# Mutations in a nanobody designed against YhcF

Target, the bacterial GntR-family transcriptional regulator YhcF: MNFDSNKPIYLQIADVICEKILSGEYLPDSRIPSVREYGADIGVNPNTVMRTYEKLTTDGVIYNKRGIGYFISPEAKKLVLENERKEFLENEWPAIARRIALLDIDKSMLKI

Starting nanobody: EVQLVESGGGLVQAGGSLRLSCVASGIILKDNLNAWYRQPPGNERDWVATIRRGVTYYADSVKGRFTVSRDNAKNTLYLQMNSLEPEDTATYYCWDDYKDIWGQGTLVTVSS

The predicted pose of the binder on its target:
């Protein structure tokens, strides 16, 4: 797994997990890999994965069953979608819109 | 009233190919996030592939062998399965995220 040097690794791991929720790879109440399994799978220190899981637990995206593992919250998709829309519209779109204007890109050139 | 109906399953020898179809009625699939899942005998349902607006995602176990696609004119989701292995034996389900609705499944059996 390749990481961007401009963002904390644990947040990039969170982004990947949220993408799996949005795509349907991770469904509500399904079990996700343990901290150790996930760290081994992506080549990252388990402490970093634990930080990701702690964040996602605090945000209500995943939950822990003691002695069993971590699971996707029933409300995870809704929470992730709301947060990612807000993040995109507030922090990414303005920069893209400025570039569209500077590059004189017509709306018809956007394939959406 | 809203219904997804899978078809195209059957018995096939290892190395063979099948194309699964999922015809939707009462809902328009265009622009929706759609996915294929499979449930091997005696096991949990596993994610296989997702498509939205031509962007596709695949489980690692099927990458390079399976292709998900959608024909919007026919309101039909497809899964092209090549290089089939006995481990691909499962009941295959299609899913629509917008209505959170599943088909009834089509059985694929891959014999050695």
């Amino acid at each position: 797994m390749n990481f961007d040097s401009n963002k904390p690794i644990y947040l990039q791991i969170a982004d990947v997990i949220c993408e799996k929720i949005l795509s349907g790879e991770y469904l509500p109440d399904s079990r996700i890999p343990s901290v150790r399994e996930y760290g081994a799978d992506i080549g990252v220190n388990p402490n970093t994965v634990m930080r990701t899981y702690e964040k996602l637990t605090t945000d209500g995206v995943i939950y822990n069953k003691r002695g069993i593992g971590y699971f996707i919250s029933p409300e995870a998709k809704k929470l992730v979608l709301e947060n990612e829309r807000k993040e995109f519209l507030e922090n990414e779109w303005p920069a893209i819109a400025r570039r569209i204007a500077l590059l004189d890109i017509d709306k018809s050139m956007l394939k959406i | 009233e809203v219904q997804l109906v899978e078809s195209g399953g059957g018995l096939v020898q290892a190395g063979g190919s099948l194309r699964l179809s999922c015809v939707a009625s009462g809902i328009i699939l265009k622009d929706n996030l759609n996915a294929w899942y499979r449930q091997p005998p005696g096991n949990e349902r596993d994610w296989v592939a997702t498509i939205r607006r031509g962007v596709t995602y695949y489980a690692d176990s099927v990458k390079g062998r399976f292709t998900v696609s959608r024909d919007n004119a026919k309101n039909t989701l497809y899964l092209q399965m090549n290089s089939l292995e006995p481990e691909d034996t499962a009941t295959y389900y299609c899913w629509d995220d917008y209505k959170d609705i599943w088909g009834q499944g089509t059985l694929v059996t891959v014999s050695s």

The site comprises the target's helical residues Glu19, Leu22, Ser23 and Lys77 and its loop residues Gly24, Glu25 and Leu27. Numbering is sequential along each chain, without an antibody scheme. All structures and binding outcomes here are computed, and none is measured.

In the starting model, the binder's Leu33 (CDR1) and Thr50 (CDR2) rest against target Ser23, and Thr50 also hydrogen-bonds to its backbone. Binder Tyr57 (CDR2) lies against Glu19, and Asp97 (CDR3) forms a salt bridge with Lys77. From the binder's framework, Tyr37 hydrogen-bonds to the Gly24 backbone, Tyr37 and Trp102 cover Leu27, and Trp47 meets Glu25.

All mutations are in the binder. Each candidate is built on and compared with the current lead, initially the starting design.

## Candidate 1: L33V

Binder Leu33, which rests against target Ser23, becomes valine. Computed binding goes down sharply, and no reliable pose emerges. Valine is still hydrophobic but one carbon shorter, so it may not fill the same space.

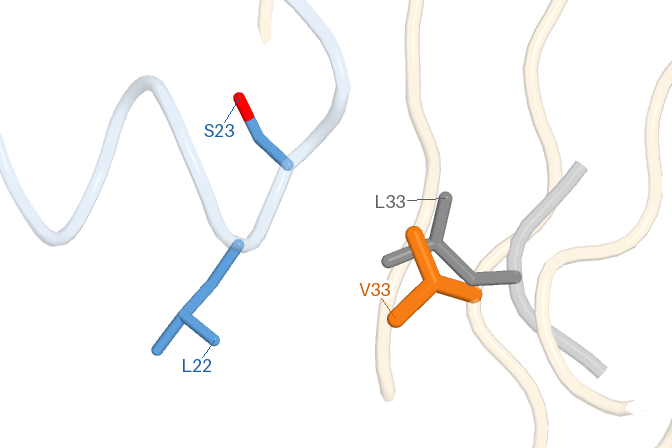
L33V near target Leu22 and Ser23, with the old side chain gray, the new one orange and target residues blue. The close-ups each come from a single predicted structure, whose polar contacts are dashed; the description keeps to bonds found in a majority of the models.

## Candidate 2: L33T

Threonine replaces the same leucine beside target Ser23. The candidate scores far below the current lead, and its placement is uncertain. A hydroxyl might in principle pair with serine, but apparently does not compensate for the lost nonpolar bulk.

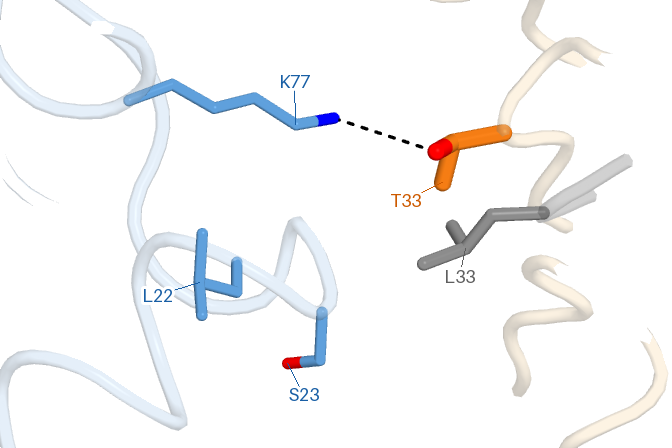
L33T with target Leu22, Ser23 and Lys77.

## Candidate 3: I28D

Binder Ile28 in CDR1, which has no stable contact with the target, becomes aspartate. The predicted effect is positive, and this candidate becomes the current lead. Asp28 also makes no lasting contact, so the contacts do not explain the gain.

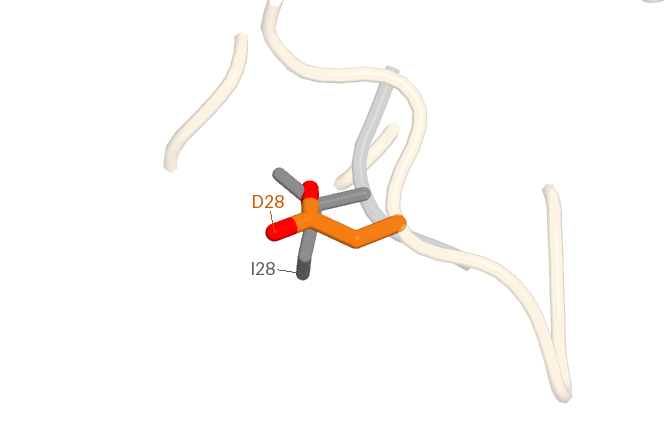
I28D, with no target residue near enough to be drawn.

## Candidate 4: L33D

Aspartate takes over from binder Leu33, against target Ser23. The calculation strongly disfavors it and yields no dependable pose. Aspartate offers little nonpolar surface, and shielding its charge from water may add a cost.

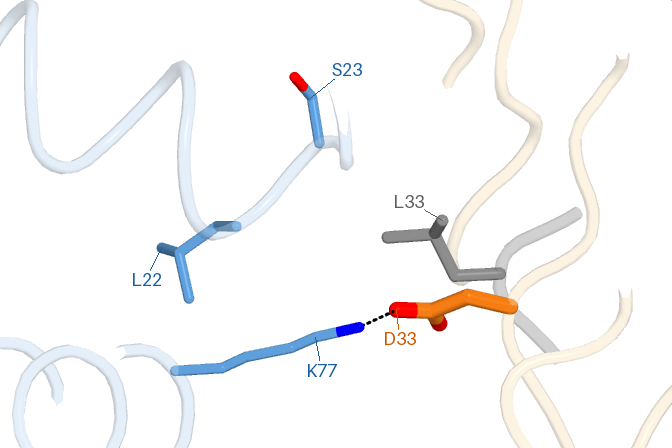
L33D beside target Leu22, Ser23 and Lys77.

## Candidate 5: L33Y

Binder Leu33, the neighbor of target Ser23, is enlarged to tyrosine. The candidate underperforms badly in silico, with no settled binding geometry. Added bulk is thus no substitute for leucine, perhaps because a rigid ring fits this space poorly.

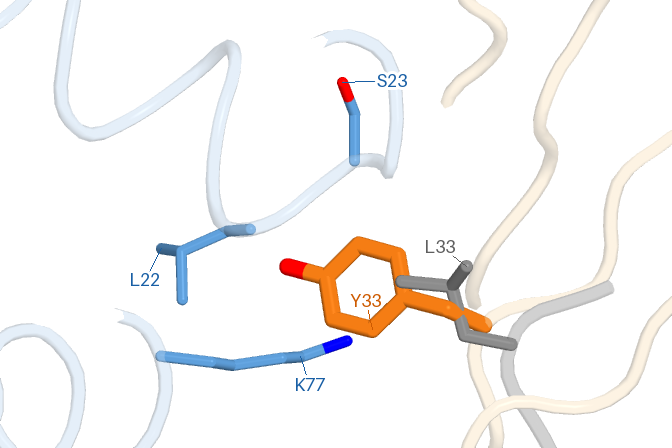
L33Y and target Leu22, Ser23 and Lys77.

## Candidate 6: L33V

Valine again replaces the binder leucine that contacts target Ser23, now with Asp28 present. Computed binding drops steeply, and the pose is again unresolved. The same result in both backgrounds suggests a local requirement for leucine's shape.

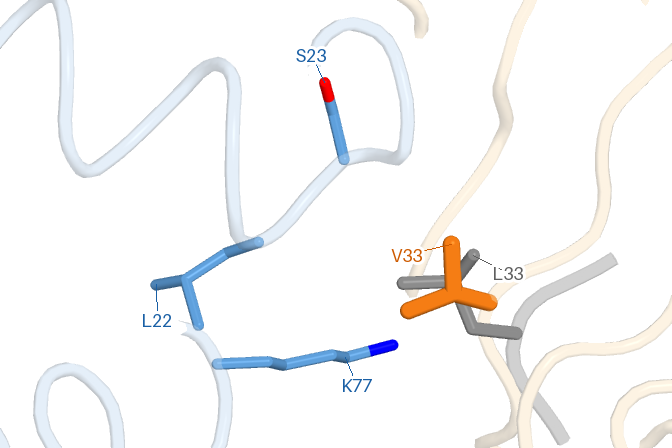
L33V shown with target Leu22, Ser23 and Lys77.

## Candidate 7: Y57F

Binder Tyr57, which in the current lead only grazes target Glu19 and Ser23, loses its hydroxyl. The mutation is favored by the calculation and is carried forward. Phe57 brushes the same two residues, so the contacts offer no clear explanation. One possibility is that the hydroxyl gives up water without finding a good partner.

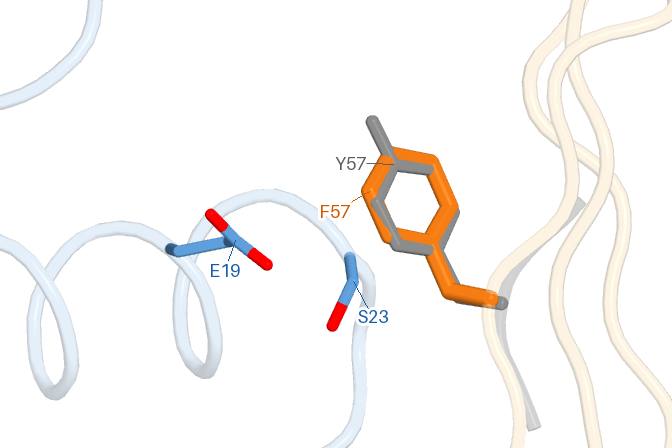
Y57F near target Glu19 and Ser23.

## Candidate 8: F57R

Binder Phe57, in light contact with target Glu19 and Ser23, becomes arginine. The predicted effect is strongly negative, and the model cannot place the binder with confidence. Arginine could in principle pair with Glu19, but a flexible, charged chain seems to suit this position less than a nonpolar ring.

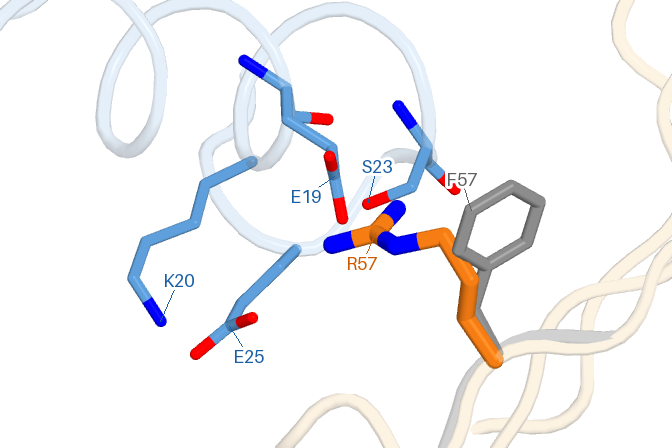
F57R overlaid on the earlier design's pose, with target Glu19, Lys20, Ser23 and Glu25.

## Candidate 9: R52V+W95M

Binder Arg52 (CDR2), which has no stable target contact, becomes valine, and Trp95 (CDR3), which grazes target Lys77, becomes methionine. The pair outperforms the current lead in silico and replaces it. Neither new residue keeps a contact with the target, but binder Phe57 now sits against Ser23. The benefit may therefore be indirect, and it cannot be assigned to either mutation alone.

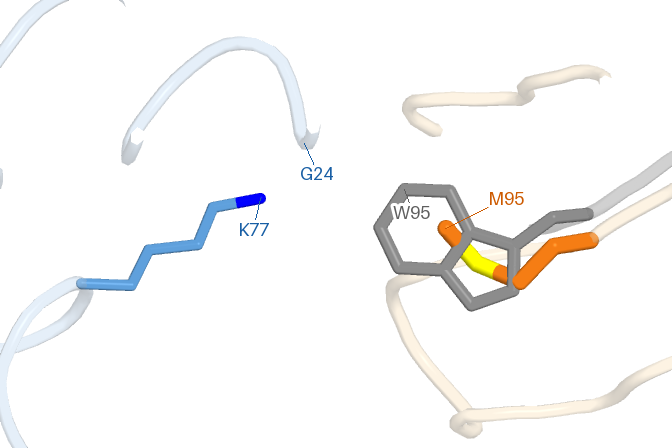
W95M with target Gly24 and Lys77.

## Candidate 10: L33A+D97S

Binder Leu33, against target Ser23, becomes alanine, while Asp97, the salt-bridge partner of target Lys77, becomes serine. Computed binding goes down by a wide margin. Ala33 has no persistent contact, and Ser97 only skims Lys77. Both a packing contact and a charge pair are lost, and this candidate cannot separate their effects.

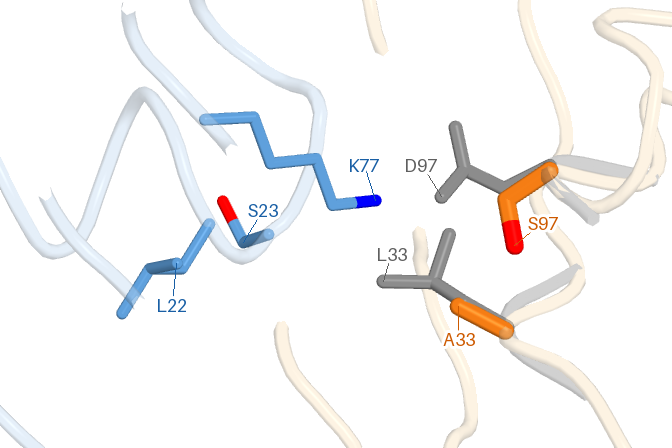
L33A+D97S near target Leu22, Ser23 and Lys77.

## Candidate 11: D97S

Serine alone replaces binder Asp97, which pairs with target Lys77. The candidate scores far below the current lead. Ser97 makes only a glancing contact with the lysine and has no charge to complement it. Since this mutation suffices for a large predicted loss, the salt bridge is probably a main anchor.

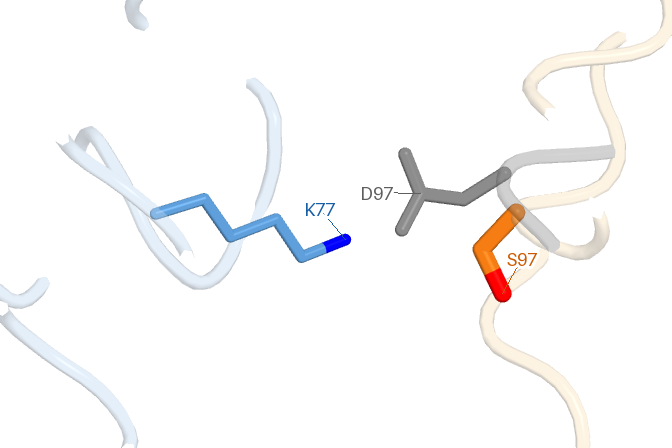
D97S opposite target Lys77.

## Candidate 12: F57Y+D97E

Binder Phe57, now against target Ser23, reverts to tyrosine, and Asp97, paired with target Lys77, lengthens to glutamate. The combination is heavily disfavored by the calculation and has no trustworthy pose. Tyrosine already scores below phenylalanine in candidate 7, and glutamate may misplace the charge it preserves, but their separate shares are unknown.

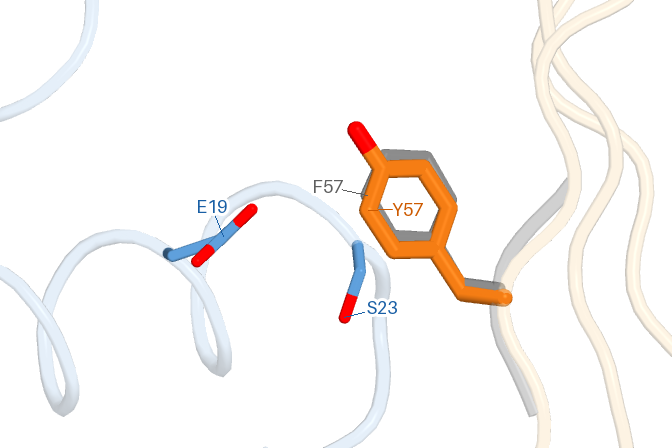
F57Y with target Glu19 and Ser23.

## Candidate 13: T50A+F57Q

Binder Thr50, which touches target Ser23 and hydrogen-bonds to its backbone, becomes alanine. Phe57, also against Ser23, becomes glutamine. The predicted effect is large and negative, and no clear pose is found. Removing the hydroxyl, the ring or both may loosen the hold on Ser23.

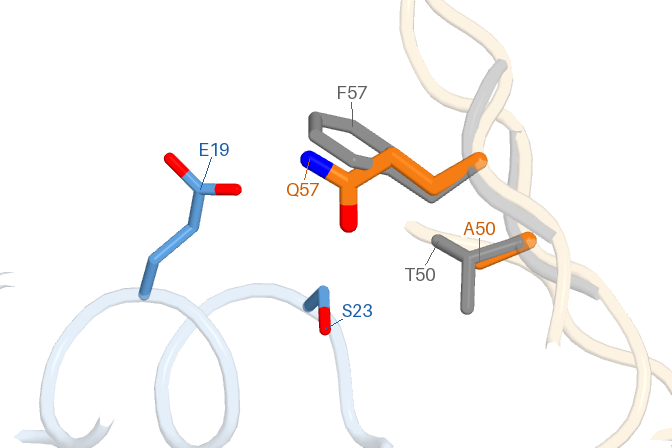
T50A+F57Q overlaid on the earlier design's pose, with target Glu19 and Ser23.

## Candidate 14: L33I

Binder Leu33, resting on target Ser23, changes to its isomer isoleucine. The candidate underperforms in silico, though less severely than the earlier substitutions here. Ile33 makes only faint contacts with target Leu22, Ser23 and Lys77. Size and hydrophobicity are retained, so branching closer to the backbone probably spoils the fit.

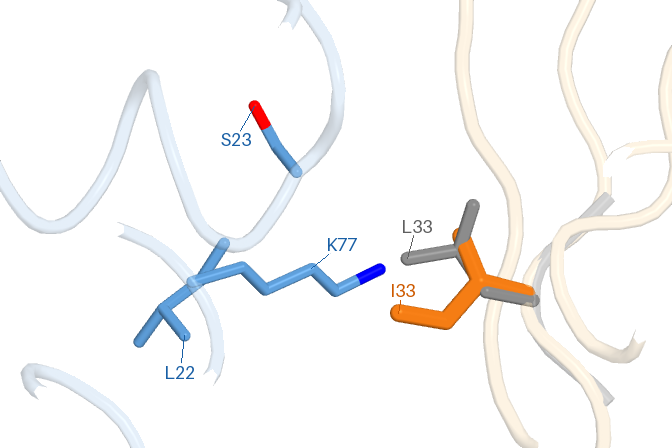
L33I among target Leu22, Ser23 and Lys77.

## Candidate 15: T50V

Valine replaces binder Thr50, which contacts target Ser23 and hydrogen-bonds to its backbone. Computed binding falls sharply, and the pose becomes uncertain. Valine has nearly the same shape but carries a methyl in place of the hydroxyl, which points to the hydrogen bond as the important feature.

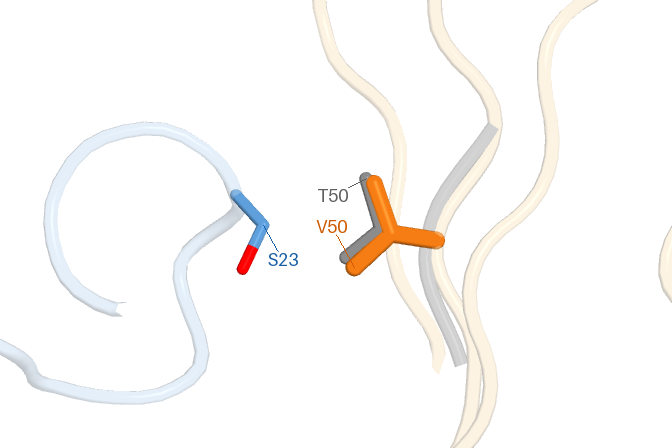
T50V overlaid on the earlier design's pose, with target Ser23.

## Candidate 16: L33M+D97N

Binder Leu33, against target Ser23, becomes methionine, and Asp97, bridged to target Lys77, becomes asparagine. The pair scores below the current lead. Met33 leans on target Leu22 instead, neutral Asn97 only brushes Gly24 and Lys77, and binder Phe57 loses its packing against Ser23. The new hydrophobic contact apparently does not offset these losses, although neither mutation is tested alone.

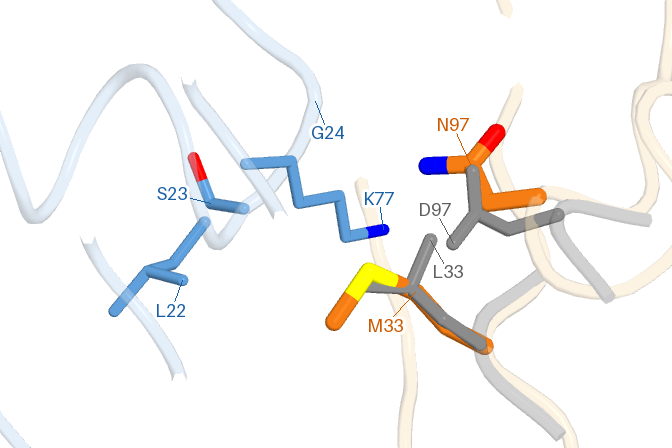
L33M+D97N with target Leu22, Ser23, Gly24 and Lys77.

## Candidate 17: T50F+F57L

Binder Thr50, hydrogen-bonded to the target's Ser23 backbone, becomes phenylalanine, and Phe57, lying against Ser23, becomes leucine. The calculation strongly disfavors the pair and gives no convincing pose. Phenylalanine cannot keep the side-chain hydrogen bond and may crowd the site, while leucine's own effect remains unknown.

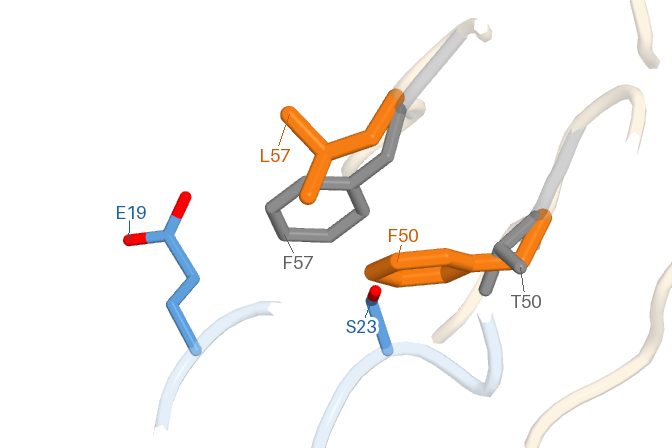
T50F+F57L overlaid on the earlier design's pose, with target Glu19 and Ser23.

## The resulting design

The best design overall is candidate 9, which carries I28D+R52V+Y57F+W95M and scores far above the starting nanobody in the calculation. Its predicted interface is of moderate confidence.

Final sequence: EVQLVESGGGLVQAGGSLRLSCVASGIDLKDNLNAWYRQPPGNERDWVATIVRGVTFYADSVKGRFTVSRDNAKNTLYLQMNSLEPEDTATYYCMDDYKDIWGQGTLVTVSS

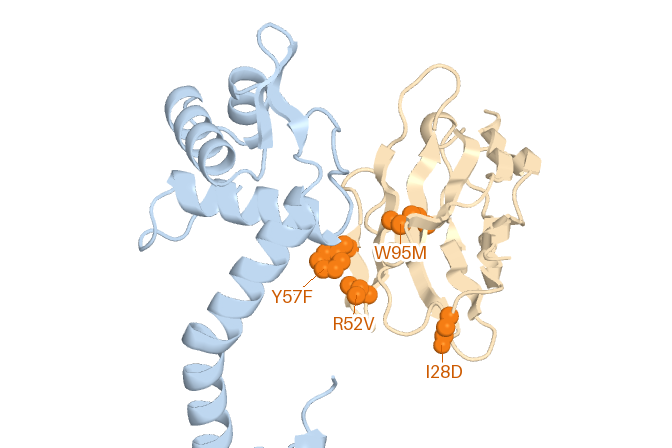
The final complex, with the target pale blue, the binder pale orange and side chains that differ from the start as orange spheres.

## What the predictions favor against YhcF

The predictions favor a binder that surrounds target Ser23 with three side chains: leucine at position 33 for close nonpolar packing, threonine at 50 for a hydrogen bond to the backbone, and phenylalanine at 57 for a nonpolar ring. At 97 they favor aspartate, whose negative charge pairs with target Lys77.

The binder's aromatic framework residues complete the modelled interface. Tyr37 hydrogen-bonds to the Gly24 backbone and covers Leu27 together with Trp102, while Trp47 lies against Gly24 and Glu25. None of the three is mutated, so their tolerance is untested.

The calculations argue against changing the size, branching or polarity of Leu33, removing the Thr50 hydroxyl, neutralizing Asp97, or placing tyrosine or arginine at 57. Even conservative swaps at 33 and 50 lower predicted binding. The computed gains instead come from positions with light or no target contact, with the established anchors left intact.